# Fitting a helical minibinder to a reverse transcriptase domain

A patch of exposed aliphatic and aromatic side chains, bordered by basic residues, poses a chemical problem: a partner must bury the greasy surface without crowding it or stranding charges away from water. The site studied here, mostly helical, belonged to a reverse transcriptase domain-containing protein from Thiolapillus sp.

Target sequence: MNDVLHALDNGDVSLLTLLDLSAAFDTIDHNILLQRLEHLYGISGTPLNWFRSYLSNRTQTVIINNKLSQPSMLNFGVPQGSVLGPILFILYTKPLTTLIRQHSISNQSFADDTQLYNSCRPDQIDASVQSMQDCISDVKTWMTANKLKLNDDKTESLLIASNRTHFPNPPPISIHIGNTDIPFSSQA

Starting minibinder: MTLKEMKEAFKKQYDELAEAEEELKKKPGKNFSDEEKKILKEIRTQAAALAALIKILEEEEEEEQ

Co-folded model of the target and the binder:
Amino acid sequence: MNDVLHALDNGDVSLLTLLDLSAAFDTIDHNILLQRLEHLYGISGTPLNWFRSYLSNRTQTVIINNKLSQPSMLNFGVPQGSVLGPILFILYTKPLTTLIRQHSISNQSFADDTQLYNSCRPDQIDASVQSMQDCISDVKTWMTANKLKLNDDKTESLLIASNRTHFPNPPPISIHIGNTDIPFSSQA
Amino acid sequence: MTLKEMKEAFKKQYDELAEAEEELKKKPGKNFSDEEKKILKEIRTQAAALAALIKILEEEEEEEQ
């Protein structure tokens, strides 16, 4: 959000695309995740075997009810379980961050949502929209290769500019993503 | 939840597992039963996994700066 305010102060145009990955978390490929934990993050041996067990059996529930026999043992595993899914998804999608950066587009992830951001001068808006479209095309290709799906129905895109911004030509009213034109939303 | 908040939750649980291990070691008798050995292994395995996650989250915080 601070970047948008800075762009407005400079007379620049902000292009923001919101990708909804919420359905994708339920479809992560466990073997890809485990291979990524090992090769990208260096997790091996006993820790990796624990993640393998967690992904296949949810064995943490059994440990909570052990012979340590205190009411706090029931709470002992629950906070871990409630946080672990989101972080594993972040680790699974880390290569996506690198891919987006190669397009010189900023991204910010909020657990299962991804926000893509770019800004430009008003006379460069067509090139900026093209760059965002190219980035999203690569994102969708990566998603398919990694056995994930976007929630296309929830994809939104915003074009944000000051009322005083001068466009030499009429700015685009939509962004083309896949086989669909998504009109730029009115922002709140 | 932020990455910092996730990291703090894992650190708290790691400390609780360390306390559970120390309590188990205080029991009279130096020979653990088969059930106690299983509990100790589960504590140590989960603690190792949490330590790995904490390290990753510390590295991610550095990248965000």

All structures and outcomes below came from modelling, and none was checked by experiment.

In the 65-residue starting binder, helix 1 rested on target Val83, Leu84 and Ile87, while helix 2 ran from target Trp50 to Lys94. Each candidate was compared with the baseline, the best design up to that point.

## 1. Q13E/A49K

Q13E/A49K gave a far poorer predicted binder, and the baseline stayed. Binder Gln13 had hydrogen-bonded to target Gln80, and binder Ala49 had nestled against target Trp50 and Phe51. The candidate could not be placed reliably. A long, charged lysine may have fitted badly against those rings, although Glu13 could also have contributed.

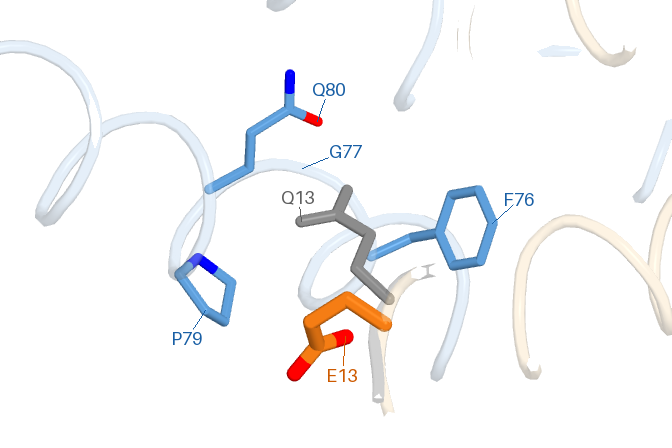
Q13E overlaid on the baseline pose near target Phe76 and Gln80, with the old side chain gray, the new one orange and target residues blue. The close-ups each come from a single predicted structure, whose polar contacts are dashed; the text goes by what most predictions agree on, which may be fewer bonds.

## 2. L3R/A49Y

With L3R/A49Y, the design was a far poorer predicted binder and was discarded. Binder Leu3 had only grazed target Ile87 and Ile90. No dependable arrangement emerged, so crowding of target Trp50 and Phe51 by the bulky tyrosine remained an inference.

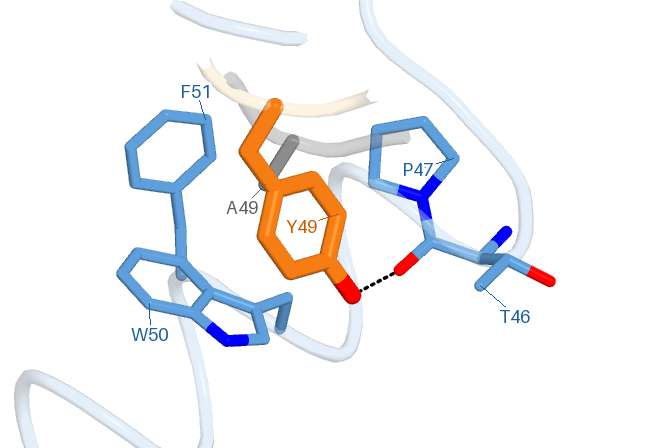
A49Y beside target Pro47, Trp50 and Phe51.

## 3. Q13L/L53F

Q13L/L53F made a poorer predicted binder, leaving the baseline in place. Leucine could not reproduce binder Gln13's side-chain hydrogen bonding to target Gln80, and phenylalanine added rigid bulk where binder Leu53 had met target Phe51. Either might explain why the complex was modelled without confidence.

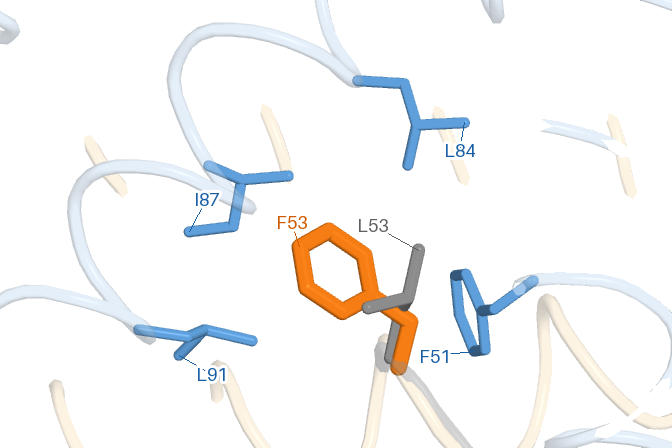
L53F overlaid on the baseline pose among target Phe51, Leu84, Ile87 and Leu91.

## 4. I43H/A52L

A poorer predicted binder came from I43H/A52L, which was dropped. Binder Ile43 had made no stable contact, whereas binder Ala52 had leaned on the target's own Ile43. The candidate's placement was uncertain; leucine possibly needed more room than that spot offered.

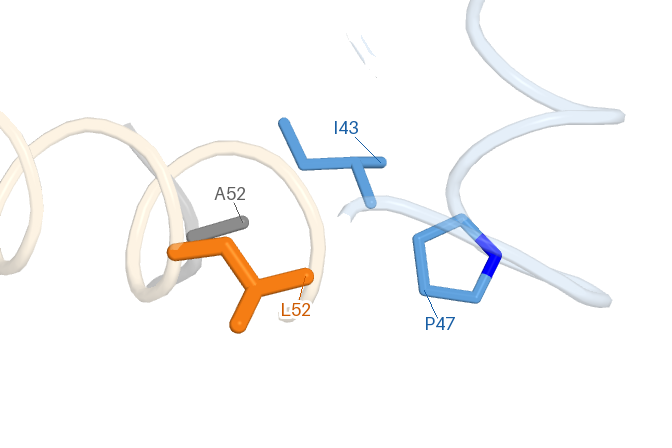
A52L next to target Ile43 and Pro47.

## 5. E16I/A20F

E16I/A20F was a poorer predicted binder and was not kept. On helix 1, binder Glu16 and Ala20 had brushed target Phe76 and Leu68, respectively. Greasier side chains produced no trustworthy pose, and those faint original contacts did not explain why.

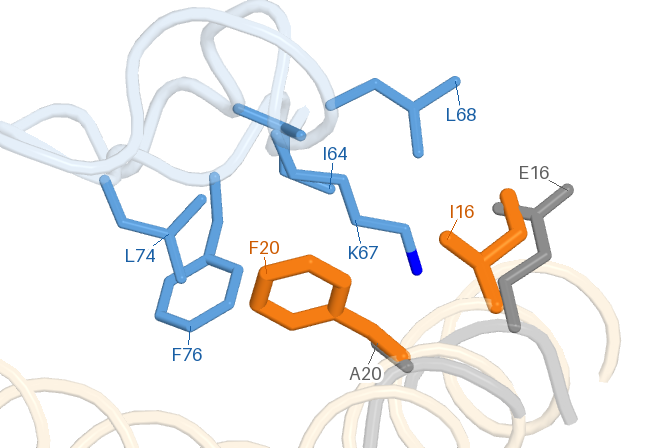
E16I/A20F near target Ile64, Leu68 and Phe76.

## 6. I56L/E60W

I56L/E60W produced a far better predicted binder and became the baseline. Binder Glu60 had formed a salt bridge with target Lys94; Trp60 instead lay against Ile90, Leu91 and Lys94. Binder Leu56 kept target Tyr41 and Leu91 but let go of Ile43.

The binder also shifted, bringing its Met6 onto target Pro86 and its Ala52 onto Pro47. Burial of nonpolar surface under the indole was a plausible benefit, but could not be separated from Leu56 or the movement.

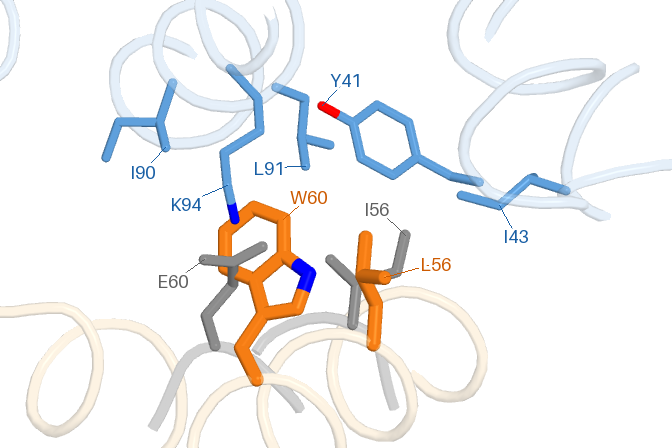
I56L/E60W against target Tyr41, Ile90, Leu91 and Lys94.

## 7. Q46E/A48S/L56V

Q46E/A48S/L56V yielded a better predicted binder, and all three replacements were carried forward. Binder Gln46 had touched target Trp50 and the Gly77–Pro79 stretch, hydrogen-bonding to the Val78 backbone. Glu46 kept Trp50 and hydrogen-bonded to Gln80 instead, whose amide can donate to a carboxylate.

Binder Ser48 stayed on target Pro47, while the shorter Val56 held Tyr41 and traded Leu91 for Ile43. Binder Met6 left target Pro86. These exchanges singled out no one cause.

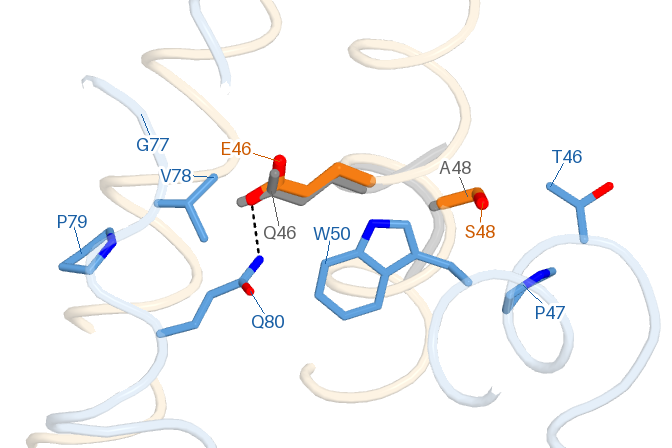
Q46E/A48S near target Pro47, Trp50, Val78 and Gln80.

## 8. Q13R/L57Y

After Q13R/L57Y, the design was a far poorer predicted binder, so the baseline stood. Binder Gln13 had by then only skimmed target Val78 through Gln80; Arg13 hydrogen-bonded to the Val78 backbone and lay against Gln80. However, binder Tyr57 lost the contact Leu57 had made with target Ile87, and binder Met6 and Phe10 came off Val83. The lost hydrophobic packing probably outweighed the new polar contact.

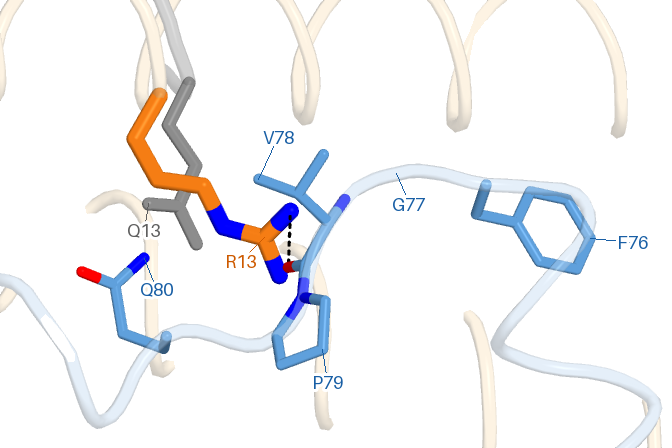
Q13R beside target Val78, Pro79 and Gln80.

## 9. F10K/K55R

F10K/K55R was a better predicted binder and took over as the baseline. Binder Lys10 retained Phe10's contacts with target Val83 and Ile87, presumably through its methylenes, but not with Leu84. Binder Lys55 had lacked a lasting partner, whereas Arg55 hydrogen-bonded to the target Tyr41 backbone.

Binder Glu63 and Glu64 also gained salt bridges to target Lys94 and Arg101, respectively. Better polar anchoring of the end of helix 2 may have accounted for the gain.

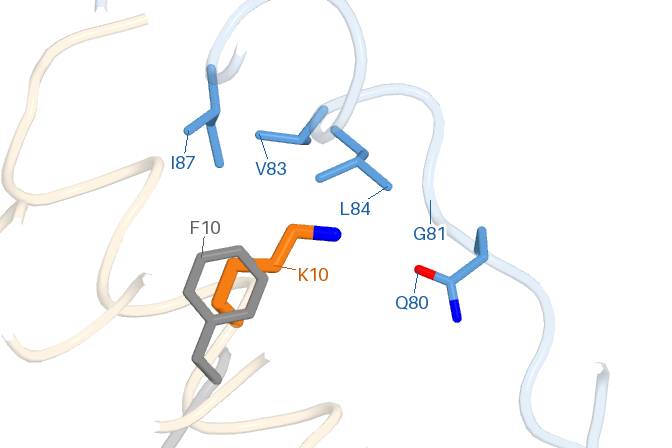
F10K over target Val83, Leu84 and Ile87.

## 10. M6R/T45A/W60E

M6R/T45A/W60E gave a far poorer predicted binder and was set aside. Binder Met6 had covered target Ile87 and Ile90; Arg6 touched Pro86 and Ile87. Binder Ala45 hardly reached target Thr46 and Trp50, which Thr45 had contacted, and Glu60 swapped the tryptophan's packing for a salt bridge to target Lys94.

The pose moved, separating binder Met1, Ala20 and Leu53 from target Val83, Ile64 and Phe51, respectively. Nonpolar contact thus thinned across both helices, a likely cost.

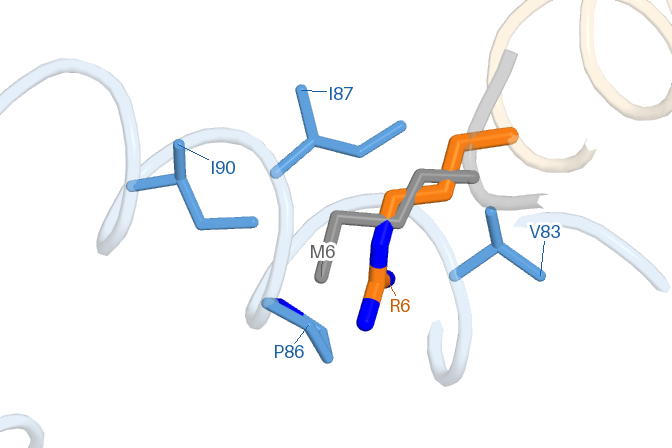
M6R near target Pro86, Ile87 and Ile90.

## 11. E16D/E64Q

E16D/E64Q was a comparable predicted binder, and the baseline was retained. Binder position 16 had no persistent contact before or after. Neutral Gln64 gave up the salt bridge to target Arg101, suggesting that this peripheral ion pair contributed little.

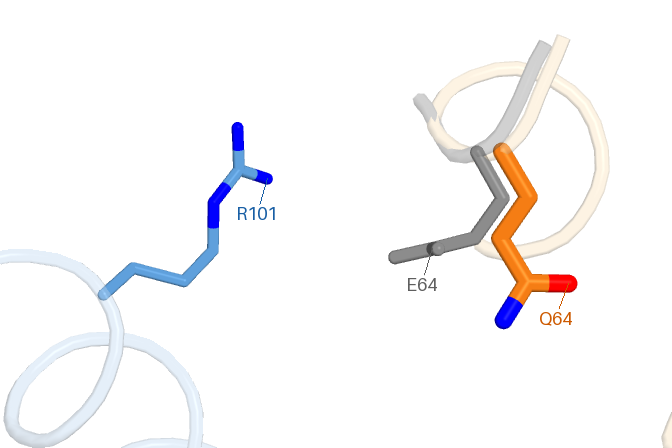
E64Q beside target Arg101.

## 12. A49G/L53R/R55Y

A far poorer predicted binder resulted from A49G/L53R/R55Y, and it went no further. No credible pose was found. Glycine removed the methyl that had touched target Pro47, Trp50 and Phe51, and may have loosened the helix. Arginine put charge where binder Leu53 had met target Phe51 and Ile87, and tyrosine removed the guanidinium group available to the target Tyr41 backbone. Any of these could have mattered.

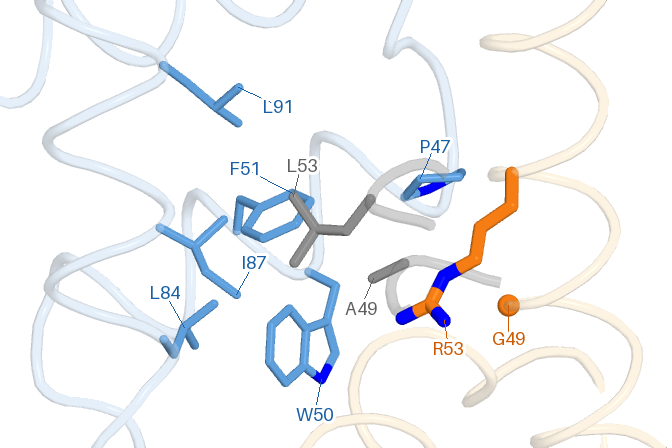
A49G/L53R overlaid on the baseline pose near target Trp50, Phe51 and Ile87.

## 13. M6R/I39M

M6R/I39M proved a poorer predicted binder and was rejected. Binder position 39 stayed clear of the target, while Arg6 again exchanged target Ile90 for Pro86. Binder Leu3 picked up Ile90, but Met1, Ser48 and Leu53 lost target Val83, Pro47 and Phe51, respectively. The echo of candidate 10 suggested that arginine suited this greasy patch badly.

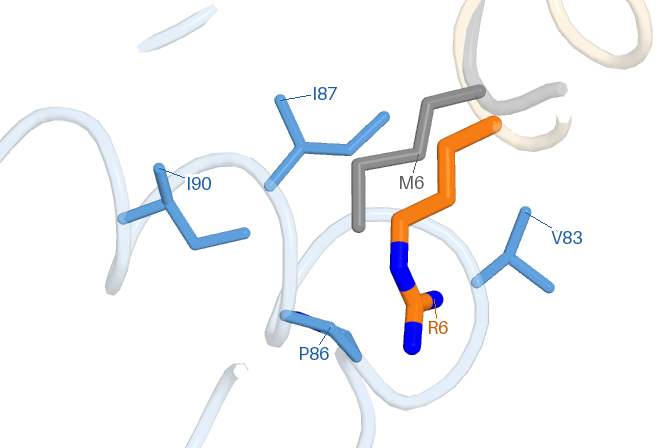
M6R among target Val83, Pro86, Ile87 and Ile90.

## 14. W60E/E61I

W60E/E61I was about as good a predicted binder as the baseline, which remained. Binder Glu60 paired with target Lys94 but abandoned Ile90 and Leu91, and position 61 stayed unengaged. Binder Leu3 gained target Ile90, perhaps compensating, while Glu64 lost target Arg101. Tryptophan therefore seemed dispensable in this setting, despite candidate 6.

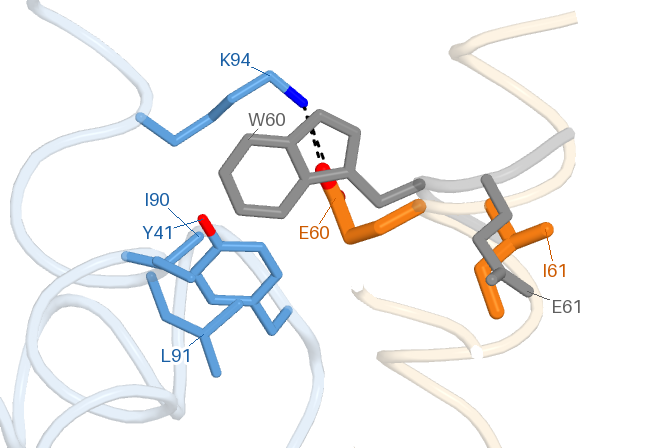
W60E/E61I near target Ile90, Leu91 and Lys94.

## 15. L17V/E36R/E46S

L17V/E36R/E46S made a far poorer predicted binder and was not adopted. Binder Val17 lost Leu17's faint touch on target Val62, position 36 remained out of contact, and Ser46 still met target Trp50. These local changes explained little, but the pose shifted. Binder Ile43 gained target Phe76, while binder Met6 left target Ile90 and Lys10 left Val83 and Ile87, probably weakening the hold of helix 1.

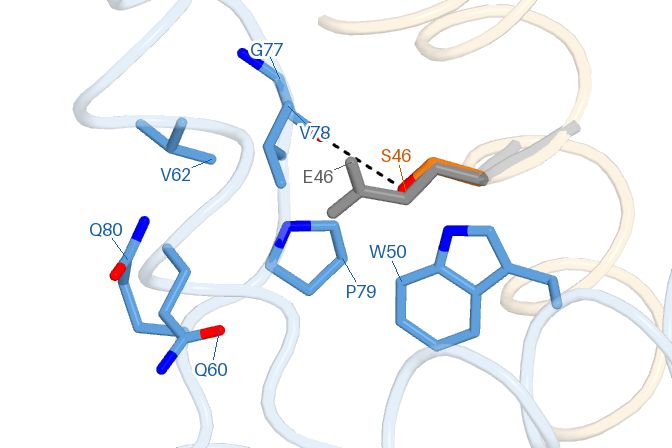
E46S near target Trp50, Val78 and Gln80.

## What the target wanted

Candidate 9 was the best overall, a far better predicted binder than the start, with a confidently modelled interface. It carried F10K/Q46E/A48S/K55R/I56V/E60W.

Final sequence: MTLKEMKEAKKKQYDELAEAEEELKKKPGKNFSDEEKKILKEIRTEASALAALIRVLEEWEEEEQ

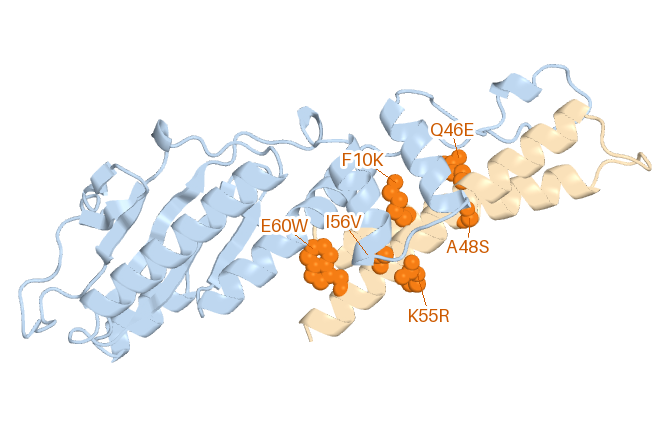
The final complex, with the target pale blue, the binder pale orange and side chains differing from the start shown as orange spheres.

The predictions favored a closely fitted nonpolar face on helix 2: alanine at binder positions 49 and 52 against target Ile43, Pro47, Trp50 and Phe51, leucine at 53 and 57 over Phe51 and Ile87, and valine at 56 beside Tyr41. On helix 1, they favored Met6 and a side chain with a nonpolar stem at 10, together covering target Val83, Ile87 and Ile90.

At the margins, the preferred design had binder Thr45 and Glu46 on target Trp50, and Arg55 reaching the Tyr41 backbone. Position 60 accommodated either tryptophan packing or a glutamate salt bridge at target Lys94, while the bridge to Arg101 appeared optional.

The models argued against bulk or charge at binder positions 49 and 53, larger residues at 52 and 57, glycine at 49, arginine at 6, and the replacements tried at 13. Because every candidate combined replacements, these preferences remained inferences.